# Interface mutations in a minibinder against 4-hydroxybenzoyl-CoA thioesterase

The target was 4-hydroxybenzoyl-CoA thioesterase: MRRVRFGETDPFGVTYFASYFNYFKEALDEFLRERGIKPELFYRNVQEDYAFPIVYAEGKFDAPTRYDDEINVDVFVEELKESSVTFRFEAKRKSEVVARGKISCVCVDKSWKRRKIPEEIRRVLQS

The starting binder was: GRYANGRWELTYRLRNEDPESEEQHRAFMAQYSHFDAALMRLQEALNEHPGPVELEIDISGKTAAELRALADRKVDAAIERLRRQ

Backbone model:
């Protein structure tokens, strides 16, 4: 649950749609934390030789929201492949879906070559 | 309660499916994670002239300047279409 801040809105008081990408990222970070993954180590883990760069982002914006609205963002693992994962997001004001998003990441090694998602990460994403 | 015919039917997609380096990926993240003046112009136009908009930006092999120019061109075209309706 988060509240739309004044600086996240346009001159008409309507939430910038770019603000929703930050809301999706915040929700993804919390999704990872709840499952025991520090977000910074998911995006880049030098010690274990993997990173998850974001390679695709999508937003669909169905209804405007305004300063001081309360938004809840739900995160789902939509697709999990050998070397990539796609997260889906639903932003809700009460029970109304006001925005939807997708973020896809690929797993790479230190040379920025695609590699298999580490098993410990895969297990977390499957739970 | 569902908002079916709203002012906003925006779909926005960014693609960088084959990142080649940390520098190239940072360029993608800069576009994703910043308020972009072009995106703000599009939102202002949508508030005045509601309508469907789809934008897709492929950053593969492009500099930050090229990506900004591409985004501005796509946004300008979308705004022109909205104003004609």
């Amino acid at each position: 649950m988060r509240r739309v801040r004044f600086g996240e809105t346009d001159p008409f008081g309507v939430t910038y749609f770019a603000s929703y990408f930050n809301y999706f990222k915040e929700a993804l970070d919390e999704f990872l934390r709840e499952r025991g993954i520090k977000p910074e180590l998911f995006y880049r883990n030098v010690q274990e030789d993997y990173a998850f760069p974001i390679v695709y982002a999508e937003g669909k914006f169905d209804a405007p929201t305004r300063y001081d609205d309360e938004i809840n963002v739900d995160v789902f693992v939509e697709e999990l492949k050998e070397s990539s994962v796609t997260f889906r997001f639903e932003a809700k004001r009460k029970s109304e879906v006001v925005a939807r998003g997708k973020i896809s990441c690929v797993c790479v090694d230190k040379s920025w070559k695609r590699r298999k998602i580490p098993e410990e990460i895969r297990r977390v994403l499957q739970s | 309660g569902r908002y079916a015919n709203g002012r906003w039917e925006l779909t926005y997609r960014l693609r960088n499916e084959d990142p080649e380096s940390e520098e190239q990926h940072r360029a993608f993240m800069a576009q994703y994670s910043h308020f972009d003046a072009a995106l703000m112009r599009l939102q202002e136009a949508l508030n005045e002239h509601p309508g469907p908009v789809e934008l897709e930006i492929d950053i593969s092999g492009k500099t930050a300047a090229e990506l900004r120019a591409l985004a501005d061109r796509k946004v300008d075209a979308a705004i022109e279409r909205l104003r004609r309706q």

All structures and effects on binding were computed rather than measured, with each outcome judged from a predicted interface.

## The first helix and first strand

Step 1 placed S33P and M40R in the binder's first helix and gave a better predicted binder, which became the parent, the design on which further mutations were made and judged. Position 33 had no stable target contact before or after, and arginine lay against target Y16 as methionine had. The helix lost packing on target I54 and F21, so the contacts did not explain the gain.

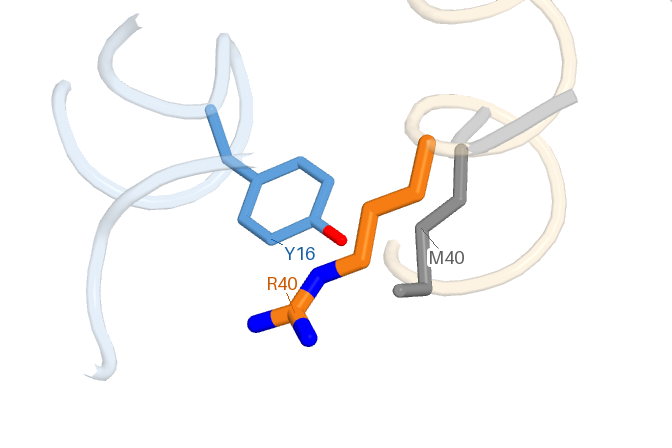
M40R beside target Y16, with the old side chain in gray, the new one in orange and the target in blue. Dashes in these pictures mark polar contacts in a single prediction; a bond that most other predictions lack is treated as absent in the text.

In step 2, L10Y in the first strand and L46Q in the helix were together predicted to be harmless, and the parent was retained. Tyrosine preserved leucine's packing on target F17 and F61 and its backbone hydrogen bond to F61, whereas glutamine only grazed F17, against which binder L46 had rested.

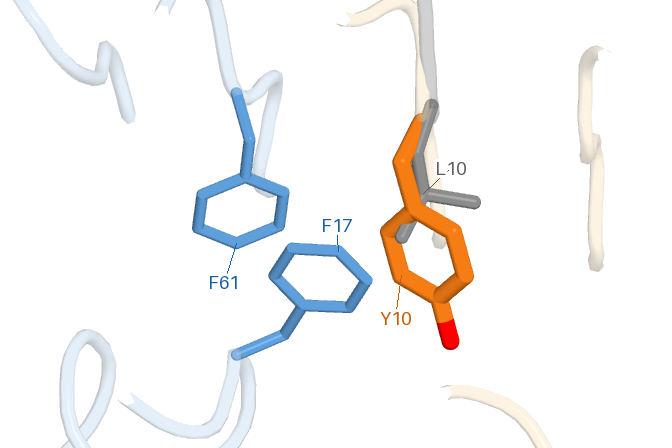
L10Y with target F17 and F61.

Step 3 combined T11K in the strand with N47K in the helix, leaving predicted binding about the same and the parent in place. Binder K11 met target K60 more loosely than threonine had. At position 47, a salt bridge replaced the hydrogen bond to target D10, suggesting that this carboxylate accepted either a neutral or a positive partner.

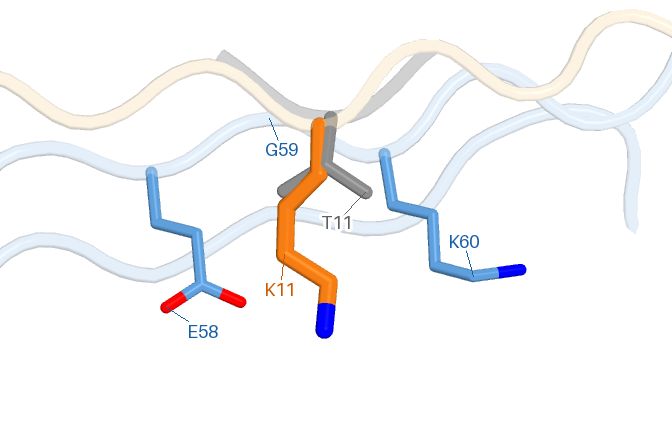
T11K with target E58, G59 and K60.

The helix mutations of step 4, F28I and R40L, were predicted to be harmless and were not adopted. Position 28 lost a marginal contact with target I54. Leucine lay against target Y16, as methionine and arginine had, so this ring probably needed only an aliphatic surface, whatever its charge.

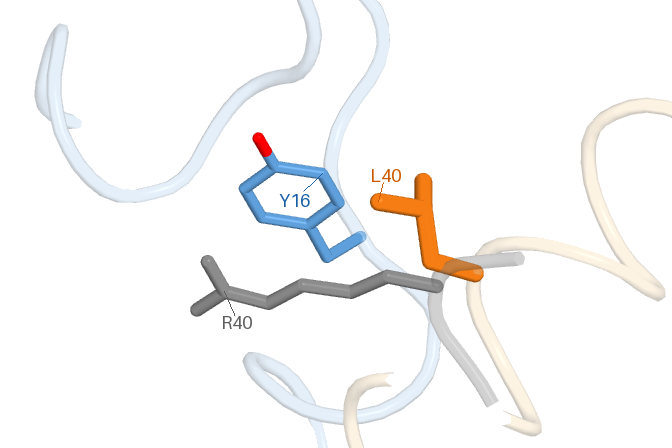
R40L beside target Y16.

Step 5 introduced Q43R and N47D into the helix, producing a far poorer predicted binder that was discarded. In the parent, Q43 hydrogen-bonded to target D10 and the backbone of T15 and F17, while binder N47 also bonded to D10. The variant could not be placed reliably on the target. Arginine may have fitted this network badly, and aspartate may have repelled D10.

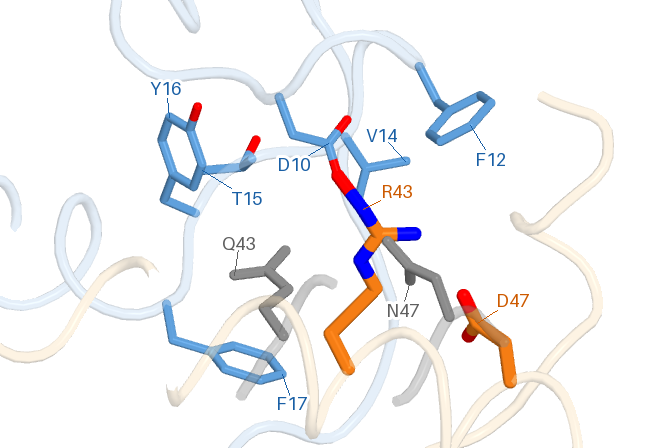
Q43R and N47D among target D10, F12, V14, T15, Y16 and F17.

## The strand pairing and its flanking loops

With R15K in the strand and E22I in the helix, step 6 gave a poorer predicted binder and was rejected. Lysine kept the contact with target Y56. Isoleucine still touched target W112 but could not replace glutamate's salt bridge to target R44, and binder D18 lost its bridge to target R114. Either loss might have contributed.

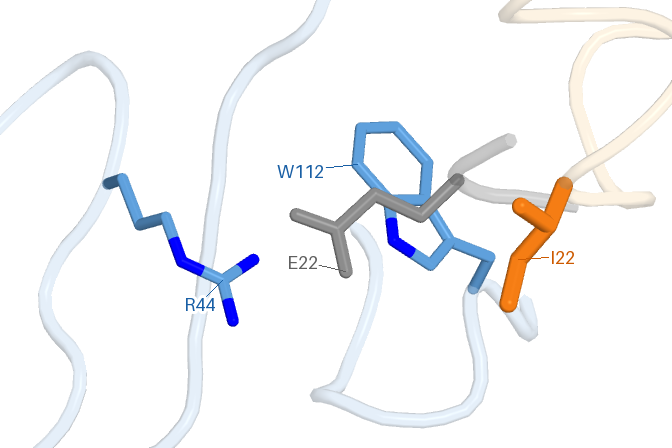
E22I with target R44 and W112.

Step 7 paired L10F in the strand with Q31F in the helix and was predicted to be very helpful, establishing a new parent. Binder F10 retained leucine's contacts with target F17 and F61, while position 31 stayed without a stable partner. Binder Y12 shifted from target F21 onto E58, G59 and F61. A phenyl ring plausibly suited the aromatic patch, although tyrosine had brought no gain alongside L46Q, and an indirect effect of Q31F could not be excluded.

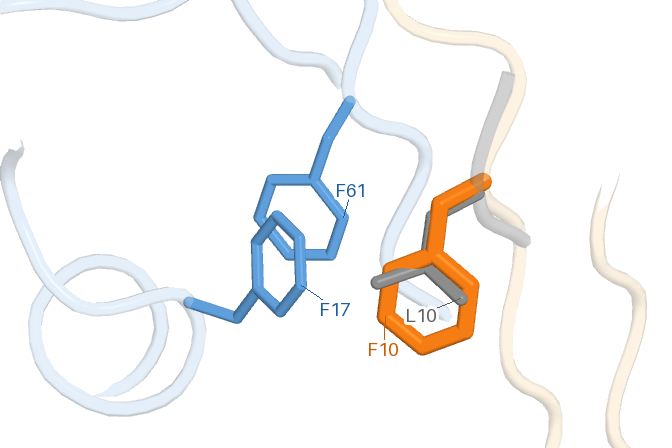
L10F with target F17 and F61.

In step 8, L14E in the strand and L46I in the helix were predicted to be very harmful and were dropped. Position 14 kept its backbone bond to target A57, and position 46 its packing on target F17, but binder Y12 reverted to target F21. One possible cost was placing a charge where the paired strands limited its access to water.

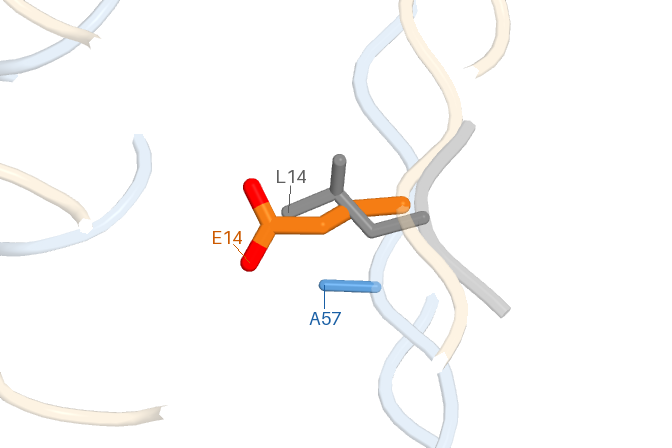
L14E beside target A57.

A poorer predicted binder came from step 9, the strand mutations R15K and N16E, so the parent stood. Lysine again lay against target Y56, while glutamate kept asparagine's backbone bond to target V55 but lost its packing there. Because step 6 shared R15K, the loss of arginine's flat guanidinium group beside the ring may have mattered in both.

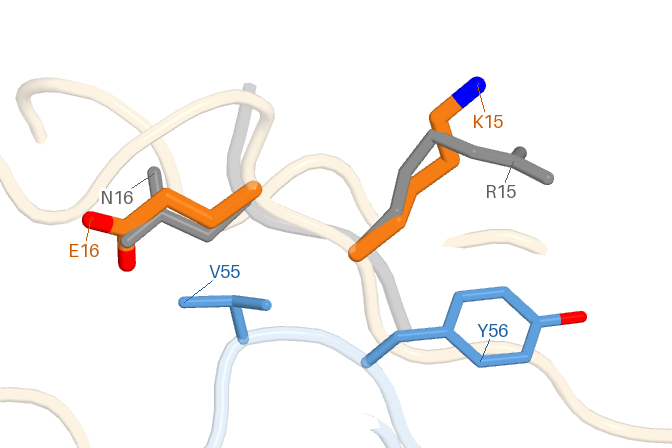
R15K and N16E with target V55 and Y56.

Step 10 altered the loop before the strand with R7H and W8M, a pair predicted to be harmful and not retained. Tryptophan had spanned target V14, F17 and F61 through P64, with a backbone bond to D62; methionine reached only F17. Histidine bonded to the D62 backbone but gave up arginine's salt bridge to target E96. The smaller side chains probably covered this surface less effectively.

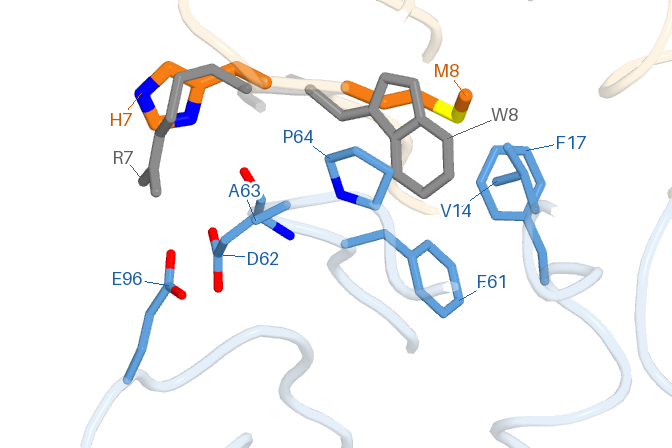
R7H and W8M among target V14, F17, F61 through P64 and E96.

Predicted binding was essentially unchanged by step 11, E20Q in the loop after the strand and Y32W in the helix, and neither was carried forward. Tryptophan took over tyrosine's contact with target F21. Glutamine lost glutamate's contacts with target K113 and R114 and merely brushed W112, suggesting that those interactions were dispensable.

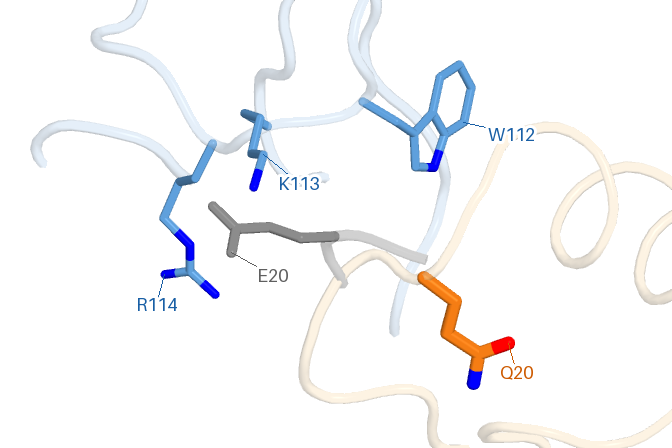
E20Q with target W112, K113 and R114.

Step 12 put Y12E and R15H into the strand and yielded a much poorer predicted binder, which was set aside. Glutamate maintained the backbone bond to target G59 but lost tyrosine's packing on E58, while histidine remained against target Y56. Binder Q43 also lost its bond to target D10. Replacing a ring with a carboxylate near the acidic E58 was a likely liability.

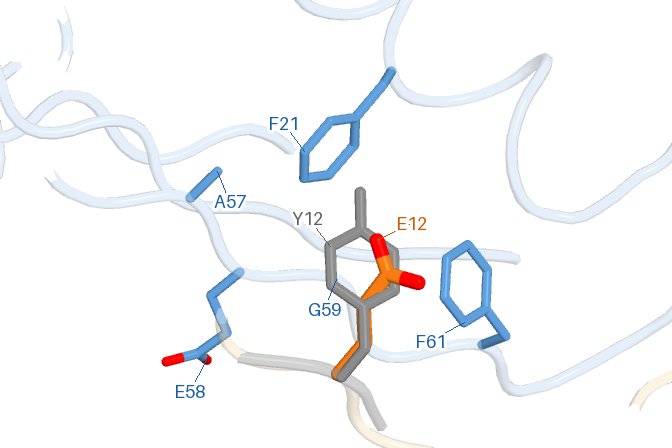
Y12E among target F21, A57, E58, G59 and F61.

The mutations of step 13, R13Y in the strand and L46R in the helix, were predicted to be strongly harmful and were discarded. Tyrosine still lay across target Y56 and E58 but forfeited the salt bridge to E58, and binder R46 scarcely reached target F17. Since L46Q had loosened that contact without evident cost, the missing bridge or the new charge at position 46 seemed the likelier cause.

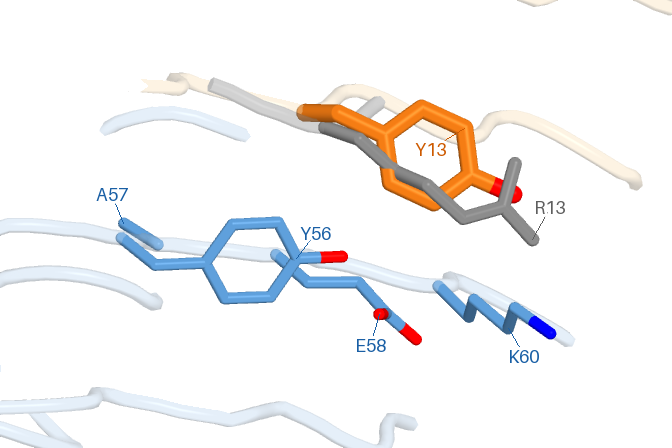
R13Y with target Y56, A57, E58 and K60.

Step 14 joined Y12D in the strand to Y32W in the helix and gave a far poorer predicted binder, leaving the parent unchanged. No dependable model of the complex emerged. Y32W had been tolerated in step 11, which pointed to Y12D: as in step 12, an acid had replaced the ring that covered target E58, G59 and F61.

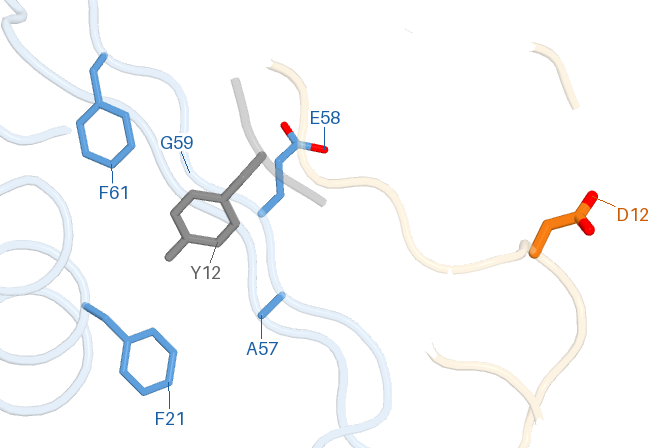
Y12D laid onto the parent's pose, with target F21, A57, E58, G59 and F61.

## The helix face and strand margins

In step 15, the helix mutations R26K and D36N were predicted to be helpful, and both passed into the new parent. Neither residue at position 26 engaged the target steadily, and asparagine rested on target A18 just as aspartate had. The contacts offered no explanation, though a neutral amide may have been easier to accommodate beside alanine's methyl group.

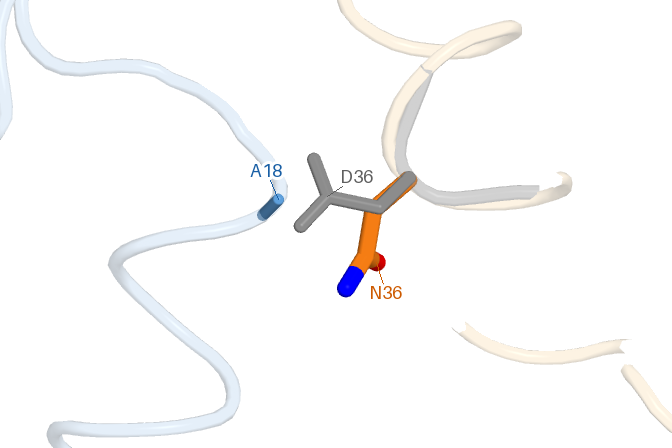
D36N beside target A18.

Step 16, E9S just before the first strand and D58Q in the second, was predicted to be harmless but was not adopted. Position 9 stayed at the fringe of target F61, and position 58 had no stable target contact. Binder W8 lost its backbone bond to target D62 and its packing on A63 and P64, perhaps offset by new contacts elsewhere with target P53 and V55.

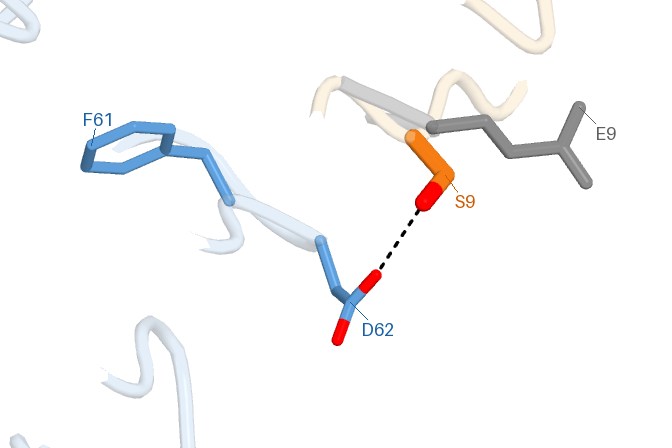
E9S with target F61 and D62.

Q43V and N47H, made in the helix in step 17, produced a much poorer predicted binder and were rejected. Histidine preserved asparagine's hydrogen bond to target D10. Valine still touched target Y16 and F17 but could not reproduce glutamine's bonds to D10 and the backbone of T15 and F17. Together with step 5, this suggested that glutamine's reach and amide group were important.

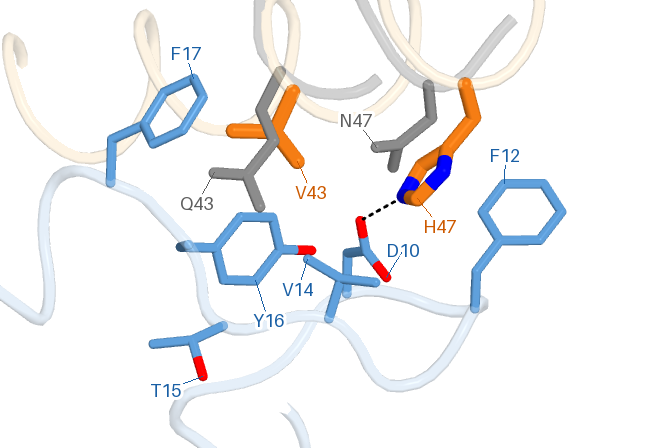
Q43V and N47H among target D10, F12, V14, T15, Y16 and F17.

Step 18 combined L14F in the strand with E22M in the helix; the pair was predicted to be harmful and was not kept. Phenylalanine added packing to the backbone bond with target A57, and methionine met target W112 as glutamate had. The contacts left the decline unexplained, since this parent already lacked the salt bridge to target R44.

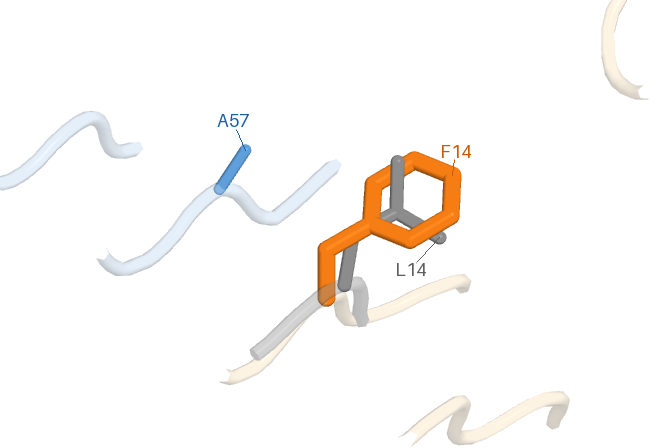
L14F beside target A57.

## The resulting interface

The best design, a far better predicted binder than the start, came from step 15 and carried L10F, R26K, Q31F, S33P, D36N and M40R.

Its sequence was: GRYANGRWEFTYRLRNEDPESEEQHKAFMAFYPHFNAALRRLQEALNEHPGPVELEIDISGKTAAELRALADRKVDAAIERLRRQ

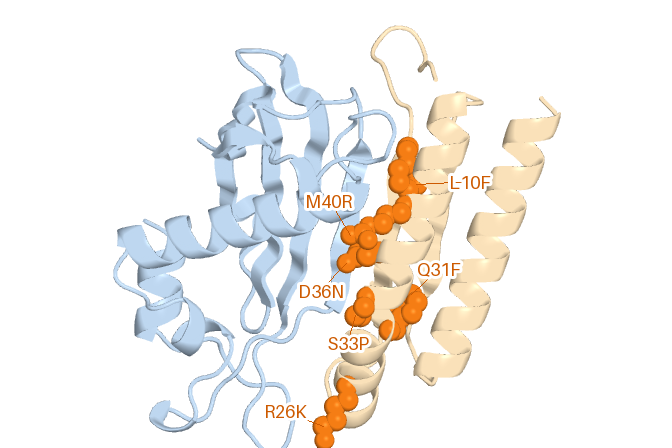
The final complex, with the target in pale blue, the binder in pale orange and side chains that differ from the start as orange spheres.

The predictions favored a binder strand whose backbone at positions 10, 12, 14 and 16 paired with target F61, G59, A57 and V55. Because mutations came in pairs, individual side-chain preferences remained inferences. Aromatic residues at binder positions 8, 10 and 12 suited the surface around target F17 and F61, with leucine preferred at 14 and asparagine at 16. Arginines at 13 and 15 covered target Y56, the former also pairing with E58.

On the binder's helix, the predictions favored glutamine at 43 and a hydrogen-bond donor at 47 for target D10, an aromatic ring at 32 for target F21, a neutral amide at 36 and an aliphatic stretch at 40. They disfavored designs that put acids at strand positions 12, 14 or 16, shrank W8, replaced Q43 or either strand arginine, made position 22 hydrophobic, or placed arginine at 46.